The target is a bacterial ABC-type transport auxiliary lipoprotein component domain-containing protein.

Target sequence: MRIILFSLLLVLAGCSSQPQVTTYFLGKAPQATSETRATSHLRQCQWRLAGVEMADFLAGNGLVYQVSNHELAIARQHLWAGDITEQIKVKMVSLLANECPREASVNIPAQQPLTLTLSFNEFHGRYSGDALIGGHWRISKTSGEQVLQADFHYDVPLTSDGYPALVESLSLGLEKLARDIDAGIASLNLTSEQSLASTR

Starting binder: MRYRLRFFDDERGRRAEATIDAEDAREAVLRFLERQGILRRGRDSYQVQSFIDDAIYATVRVNGRFYRFRLEEEQ

Structure prediction before any mutation:
Amino acid sequence: MRIILFSLLLVLAGCSSQPQVTTYFLGKAPQATSETRATSHLRQCQWRLAGVEMADFLAGNGLVYQVSNHELAIARQHLWAGDITEQIKVKMVSLLANECPREASVNIPAQQPLTLTLSFNEFHGRYSGDALIGGHWRISKTSGEQVLQADFHYDVPLTSDGYPALVESLSLGLEKLARDIDAGIASLNLTSEQSLASTR
Amino acid sequence: MRYRLRFFDDERGRRAEATIDAEDAREAVLRFLERQGILRRGRDSYQVQSFIDDAIYATVRVNGRFYRFRLEEEQ
């Protein structure tokens, strides 16, 4: 009985050598300060994020890494802590709210509600030591008429090797994207006003 | 396709014109910016925003710097 019990304990100790899996999350953006919000809400912000799409190879559970010009590796032990498409949507809603709070100024004429859609075809690391964030976004009217389209490509260097640095650089790419979406929409309004004034 | 483009760098007060062969307006503005030494594909972050009115208008951001374009297709 003692030998069998000792042997059973040794088997249990040997079974503790499982591969370690690390999970990662993007998290929420930091909330903007009251001063930043006041400045941001002076602009007319009548759009909402309707959806996020990702290329099929990006939407899986493993973090993606480009190992050569035509080869991707999907990590088996470094996973997103949940659906990456939903994590990006949550992160982008938070980032865009910091750039342009949902409350619109009542002193600016209301525009038709606008719908923002995002599509990603790059959201991965690369062997050159950077993270790639790329795709396009579109602004459409409620009628479905497209108002604006932009294509984006962000190359964000990794500060060190490894998947934690990759997640940080991917997060920074989303921050750049949120700022560029806000700036793109703002410059469209300015360009329209200038175009009307200058064509006379 | 052949594009006649006008380039505006409002921050530096620079203007230019060029004729560029490209598949579309997006590629035309990116090739122009590469030729100017402004854009390094594979190293720089960029966004190309465009719309069509009486011509093709584009705004390109390269590492946060802002550039404007007006393009017309040549016949």

All structures here are computed, and every binding outcome is inferred from them rather than measured.

## Mutant 1

With S50->V and T59->N, the binder comes out ahead in the prediction and becomes the parent, the design on which further mutations are made. Binder T59 had no lasting target contact, whereas N59 hydrogen-bonds to target T191. V50, on the binder's third strand, loses serine's backbone hydrogen bond with target Q149 in this model, although valine generally suits strands. Either mutation could explain the gain.

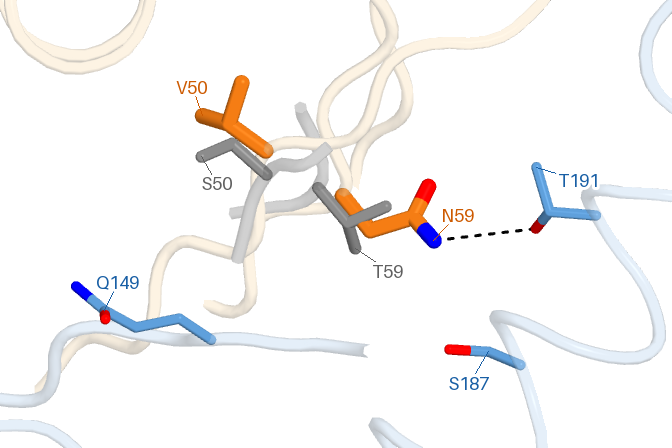
T59->N and S50->V near target Q149, S187 and T191, with old side chains gray, new ones orange and target residues blue. Throughout, dashed lines are the polar contacts of just the one model drawn; the text follows the consensus of the predictions, so the two can differ.

## Mutant 2

Predicted affinity rises with A25->E and Q47->N, and both are carried forward. Position 25, in the binder's first helix, stays clear of the target. On the third strand, Q47 reached target W137, A150, F152 and D180; the shorter N47 still meets D180 and hydrogen-bonds to Y154. The binder shifts, bringing its R26 against target Q149 and A150 and its Y46 against F152. This new fit may explain the gain, though neither mutation is tested alone.

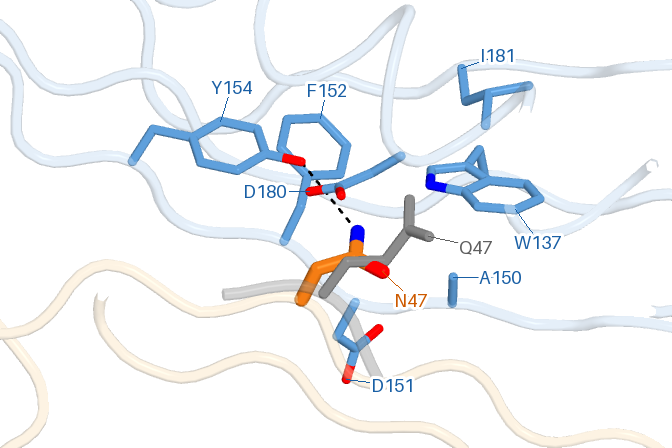
Q47->N among target W137, F152, Y154 and D180.

## Mutant 3

The reversion N59->T is predicted to be deleterious, so N59 stays. In the shifted parent, this fourth-strand asparagine only grazes target S187, and threonine makes no lasting contact. Binder Y46 also leaves target F152, and binder I52 loses its backbone pairing with V147. Asparagine may therefore help indirectly, by keeping the neighboring strand seated.

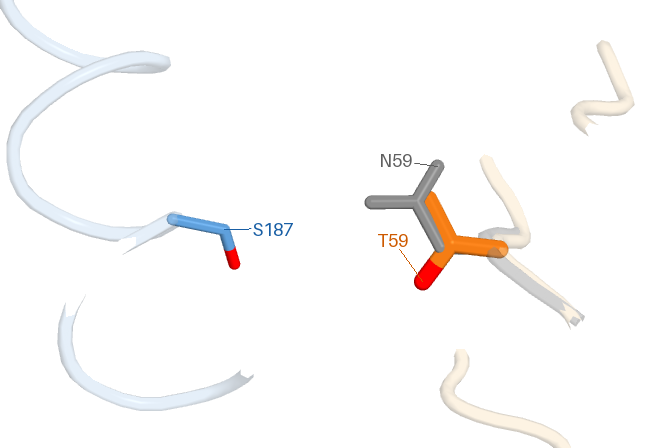
N59->T beside target S187.

## Mutant 4

R43->K with Q49->F falls far behind in the prediction and is dropped. No reliable binding arrangement emerges. Binder R43, in a loop, only skims target H153 and D155, but Q49 rests against W137 and A150 and hydrogen-bonds to the D180 backbone. Phenylalanine is bulkier and cannot make that bond, so it is the likelier cause.

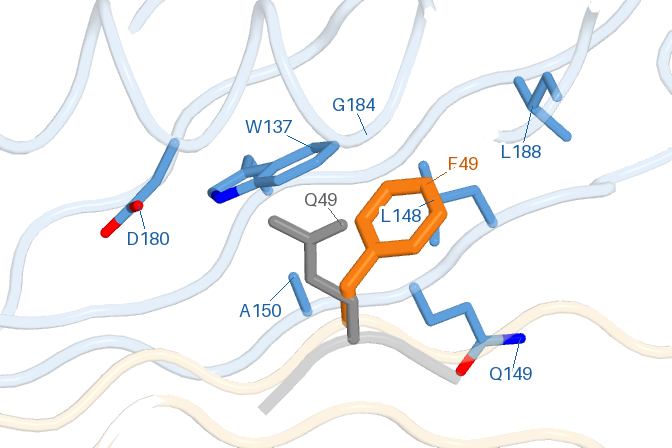
Q49->F overlaid on the parent's pose, near target W137, A150 and D180.

## Mutant 5

Q49->P is predicted to bind far worse, and the parent keeps Q49. The binder docks differently, with P49 brushing target S160 and G162, away from glutamine's partners. Proline lacks both the side-chain amide and the backbone NH of glutamine, so it probably distorts the strand as well as giving up the bond to target D180.

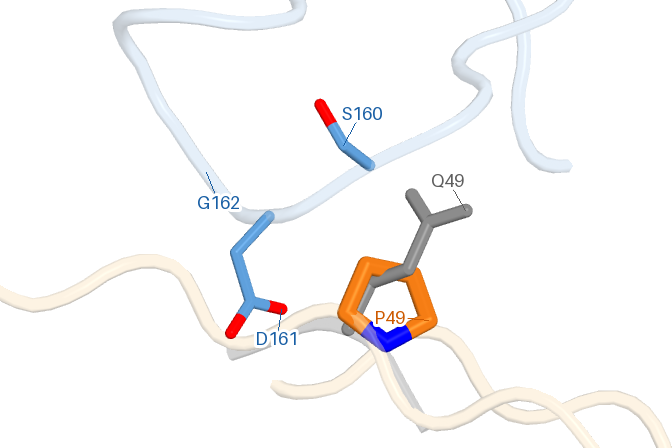
Q49->P near target S160, D161 and G162, with the parent overlaid on the new pose.

## Mutant 6

Predicted affinity falls sharply with D53->V and Y57->F, and neither is kept. Binder Y57, on the fourth strand, hydrogen-bonded to target T191; phenylalanine lacks the hydroxyl and lies against S195 instead. Loop position 53 trades a faint contact with T191 for faint ones with V147 and S192. Farther away, binder S45 and N47 lose contacts with target Y154, and R61 loses its salt bridge to D180. The two mutations' effects cannot be separated.

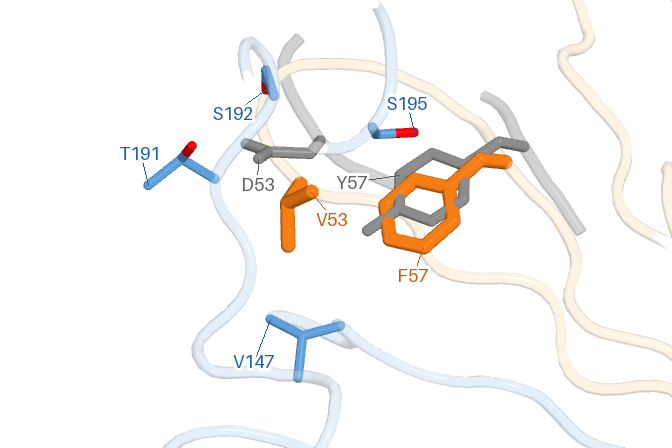
Y57->F and D53->V near target V147, T191, S192 and S195.

## Mutant 7

L30->K is predicted to be beneficial and joins the parent. Leucine, in the binder's first helix, hardly reached target D151. Lysine lies against it and forms a salt bridge, plausibly a better match for an acidic side chain. One helical turn away, binder R26 gains contact with target H136 and a hydrogen bond to Q149.

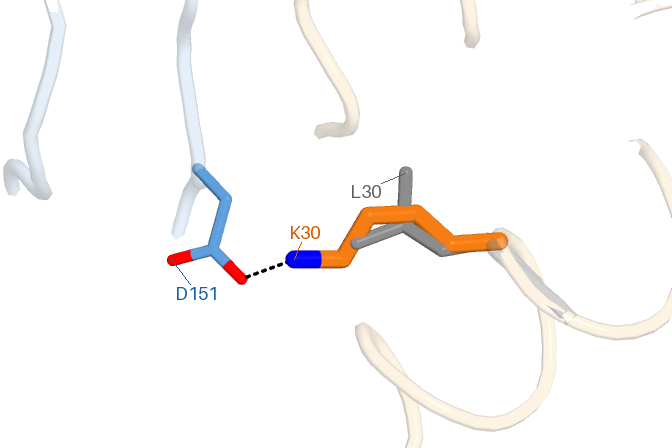
L30->K beside target D151.

## Mutant 8

R43->K with V48->I is predicted to be neutral, and the parent stands. Binder I48 keeps valine's backbone pairing with target D151, as expected of another branched, strand-friendly residue. K43 remains peripheral, just reaching target D155. Its tolerance here points further toward Q49->F as the problem in mutant 4.

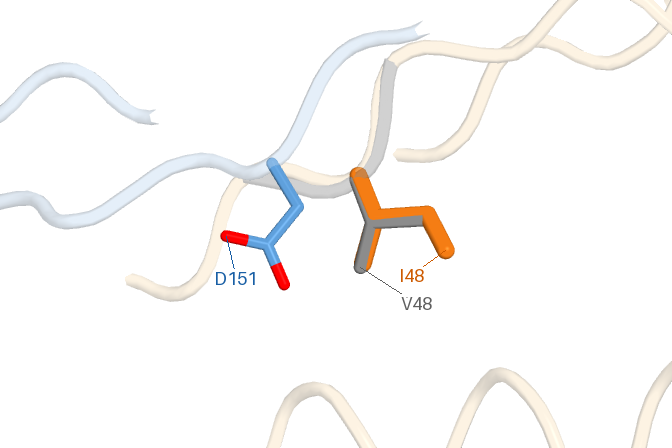
V48->I beside target D151.

## Mutant 9

Together, R43->H and D53->L come out far behind in the prediction and are discarded. The binder adopts another pose, with H43 grazing target P157 and L53 grazing L148 and L188. Neither original residue made a firm contact, so lost contacts explain little. As in mutant 6, a hydrophobic residue replaces D53, hinting that the aspartate supports its loop.

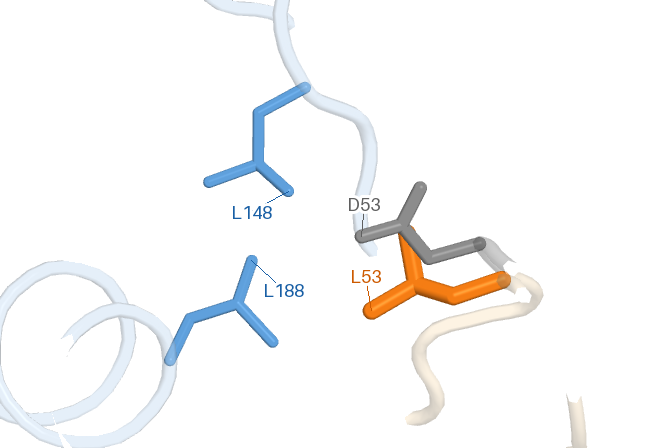
D53->L near target L148 and L188, with the parent overlaid on the new pose.

## Mutant 10

Predicted affinity holds about level with F51->M, which is not adopted. The binder's third-strand phenylalanine covers target L148, G184, S187 and L188, while methionine keeps only L148. Nearby, binder Q49 moves from target A150 to L148, and N47 switches its hydrogen bond from Y154 to W137. These adjustments may offset the loss of the ring.

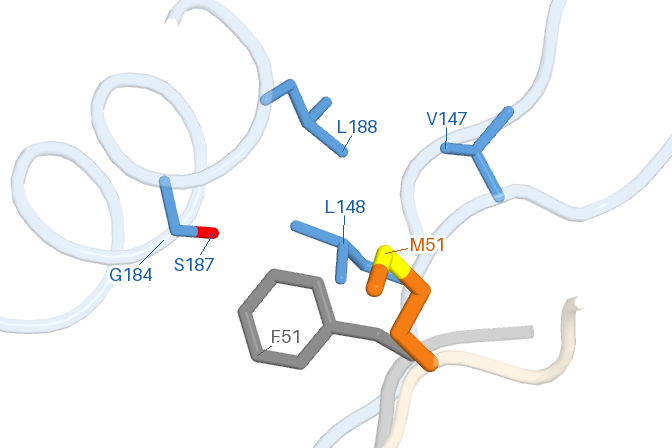
F51->M among target L148, G184, S187 and L188.

## Mutant 11

The pair S45->H and R61->E is predicted to bind far worse, leaving the parent unchanged. The model cannot place this binder reliably. Its loop residue S45 had nestled against target Y154 and hydrogen-bonded to the D155 backbone, while R61, on the fourth strand, formed a salt bridge with D180. Histidine may crowd the first site, and glutamate may be repelled at the second.

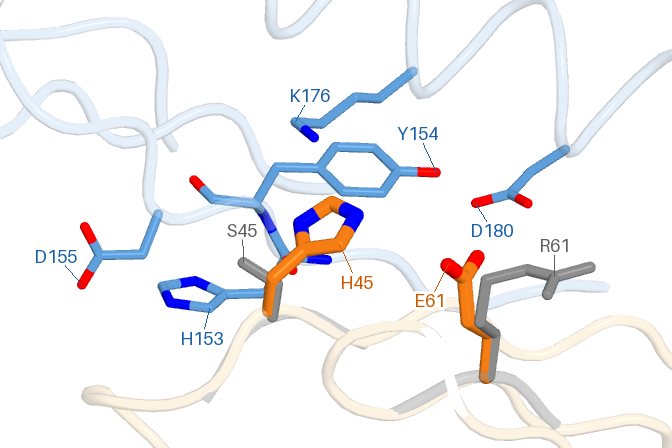
S45->H and R61->E overlaid on the parent's pose, near target Y154, D155 and D180.

## Mutant 12

R26->L comes out behind in the prediction, so arginine stays. From the binder's helix, R26 spans target H136, Q149, A150 and D151, hydrogen-bonding to Q149 and forming a salt bridge with D151. Leucine touches only Q149 and A150, and binder K30 and F51 also lose some contact. A short, branched side chain seems unable to span this patch.

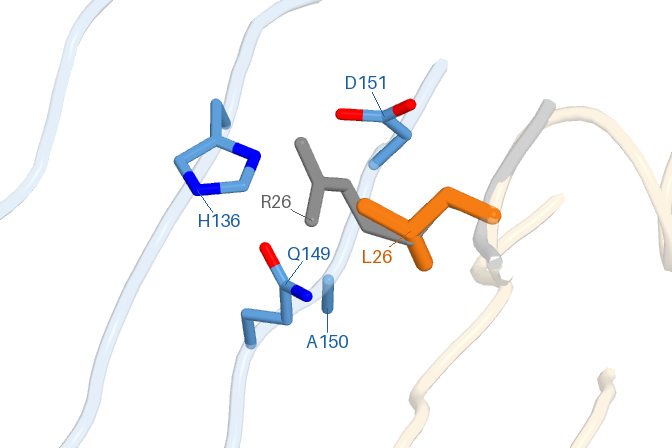
R26->L against target H136, Q149, A150 and D151.

## Mutant 13

With R26->K and R43->E, predicted affinity is essentially unchanged, and the parent is retained. Binder K26 gives up target H136 and the hydrogen bond to Q149, but still lies along Q149, A150 and D151 and keeps the salt bridge. Its reach may be sufficient. E43 only skims target D155, consistent with charge mattering little there.

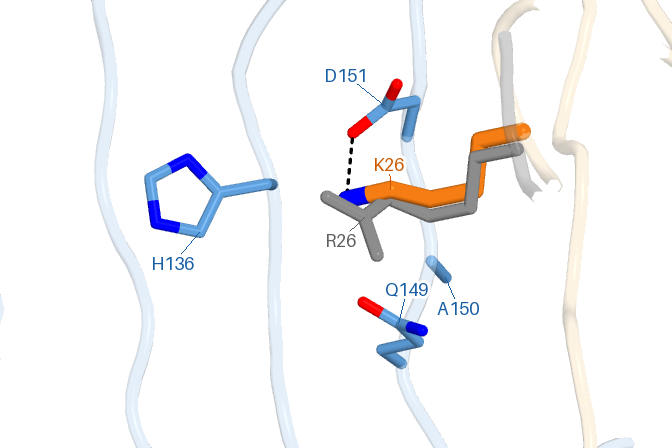
R26->K against target H136, Q149, A150 and D151.

## Mutant 14

S45->G with F51->L is predicted to be strongly deleterious and is set aside. Binder G45 loses serine's hydrogen bond to target D155 and its close fit against Y154. L51 retains only target L148, but so did the tolerated methionine. That makes glycine the stronger suspect, although leucine's different shape could contribute.

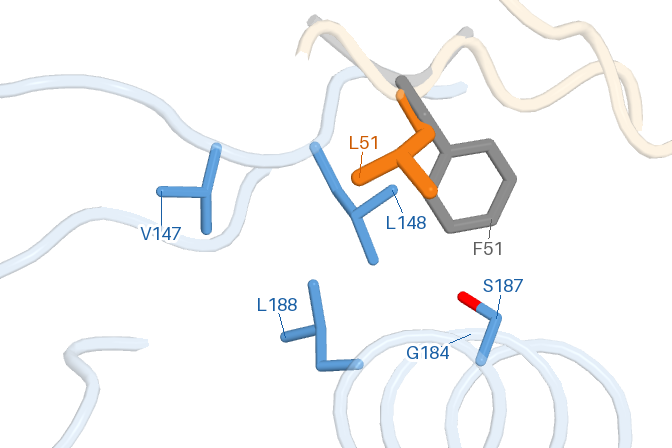
F51->L among target L148, G184, S187 and L188.

## Mutant 15

Predicted affinity falls with R43->A and V50->L, and neither is carried forward. Binder A43 remains marginal, near target D155. L50 keeps the backbone pairing with target Q149 that valine makes in the parent, and adds side-chain contact. However, binder R26 loses its close fit to H136 and Q149, and K30 loosens from D151, so leucine may be crowding the helix away.

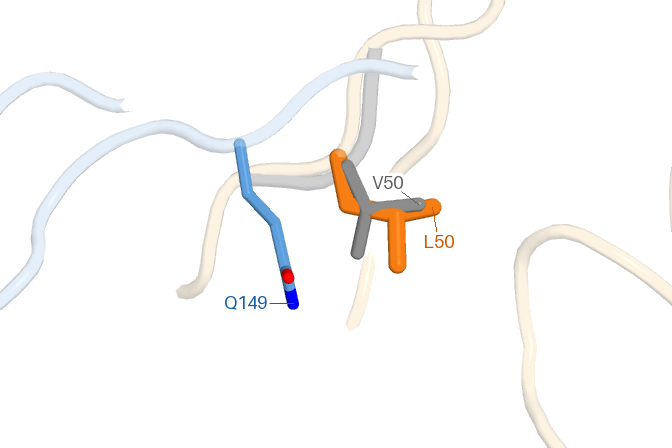
V50->L beside target Q149.

## Mutant 16

The reversion V50->S lands far behind in the prediction, and V50 stays. No dependable pose is found. Binder V50 meets target Q149 through its backbone, which serine could also do, as it did in the starting design. Valine's benefit is therefore probably structural, holding the strand in shape for pairing.

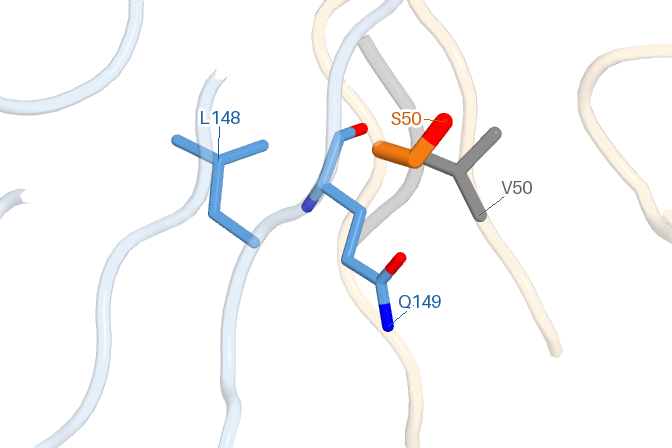
V50->S overlaid on the parent's pose, beside target L148 and Q149.

## Mutant 17

R61->Y is predicted to bind about as well as the parent and is not kept. Tyrosine gives up the salt bridge and only brushes target D180 and A183. Binder N47 gains a hydrogen bond to target W137, while K30 loosens from D151. The bridge to D180 thus appears dispensable, so its loss alone is unlikely to explain mutant 11.

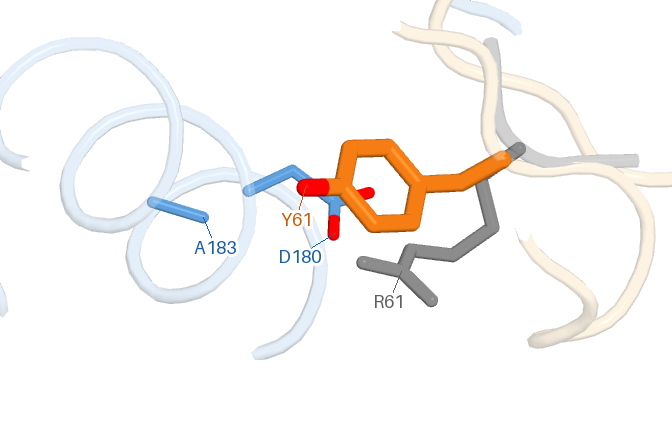
R61->Y near target D180 and A183.

## Mutant 18

R26->M with Y57->T is predicted to be neutral, so the parent stands. Binder M26 makes no salt bridge but, unlike leucine, still reaches target D151 as well as Q149 and A150. Length and flexibility may matter more than charge here, at least with K30 nearby. Position 57 has no lasting target contact in either this parent or the mutant.

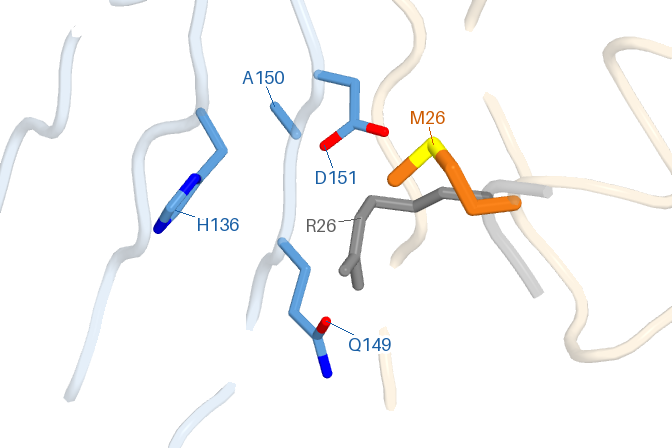
R26->M against target H136, Q149, A150 and D151.

## What the target wants

The best design is mutant 7, which carries A25->E, L30->K, Q47->N, S50->V and T59->N. It is predicted to bind far better than the starting binder, with a confidently modelled interface.

Final binder: MRYRLRFFDDERGRRAEATIDAEDEREAVKRFLERQGILRRGRDSYNVQVFIDDAIYANVRVNGRFYRFRLEEEQ

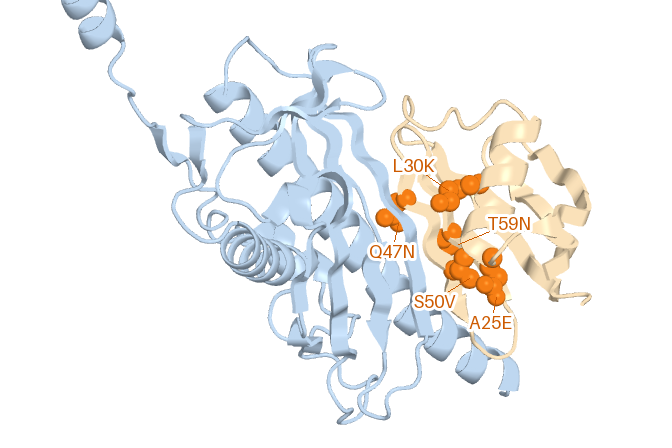
The final complex, with the target pale blue, the binder pale orange and side chains that differ from the start as orange spheres.

The predictions favor a binder that extends the target's sheet, with binder positions 46, 48, 50 and 52 pairing through their backbones with target H153, D151, Q149 and V147. Valine is preferred at 50, and valine or isoleucine suits 48. Between these, the favored side chains are asparagine at 47 toward target Y154, glutamine at 49 toward W137 and D180, and phenylalanine or methionine at 51 against L148.

From the binder's helix, the predictions favor lysine at 30 for target D151 and a long, flexible side chain at 26. They also support keeping N59 and, less certainly, S45 and D53. Position 43 accepts either charge, and 61 accepts tyrosine as well as arginine.

They disfavor proline at binder position 49, serine at 50, leucine at 26 and threonine at 59. On the weaker evidence of paired mutations, they also argue against phenylalanine at 49, leucine at 50, glycine or histidine at 45, hydrophobic residues at 53 and glutamate at 61.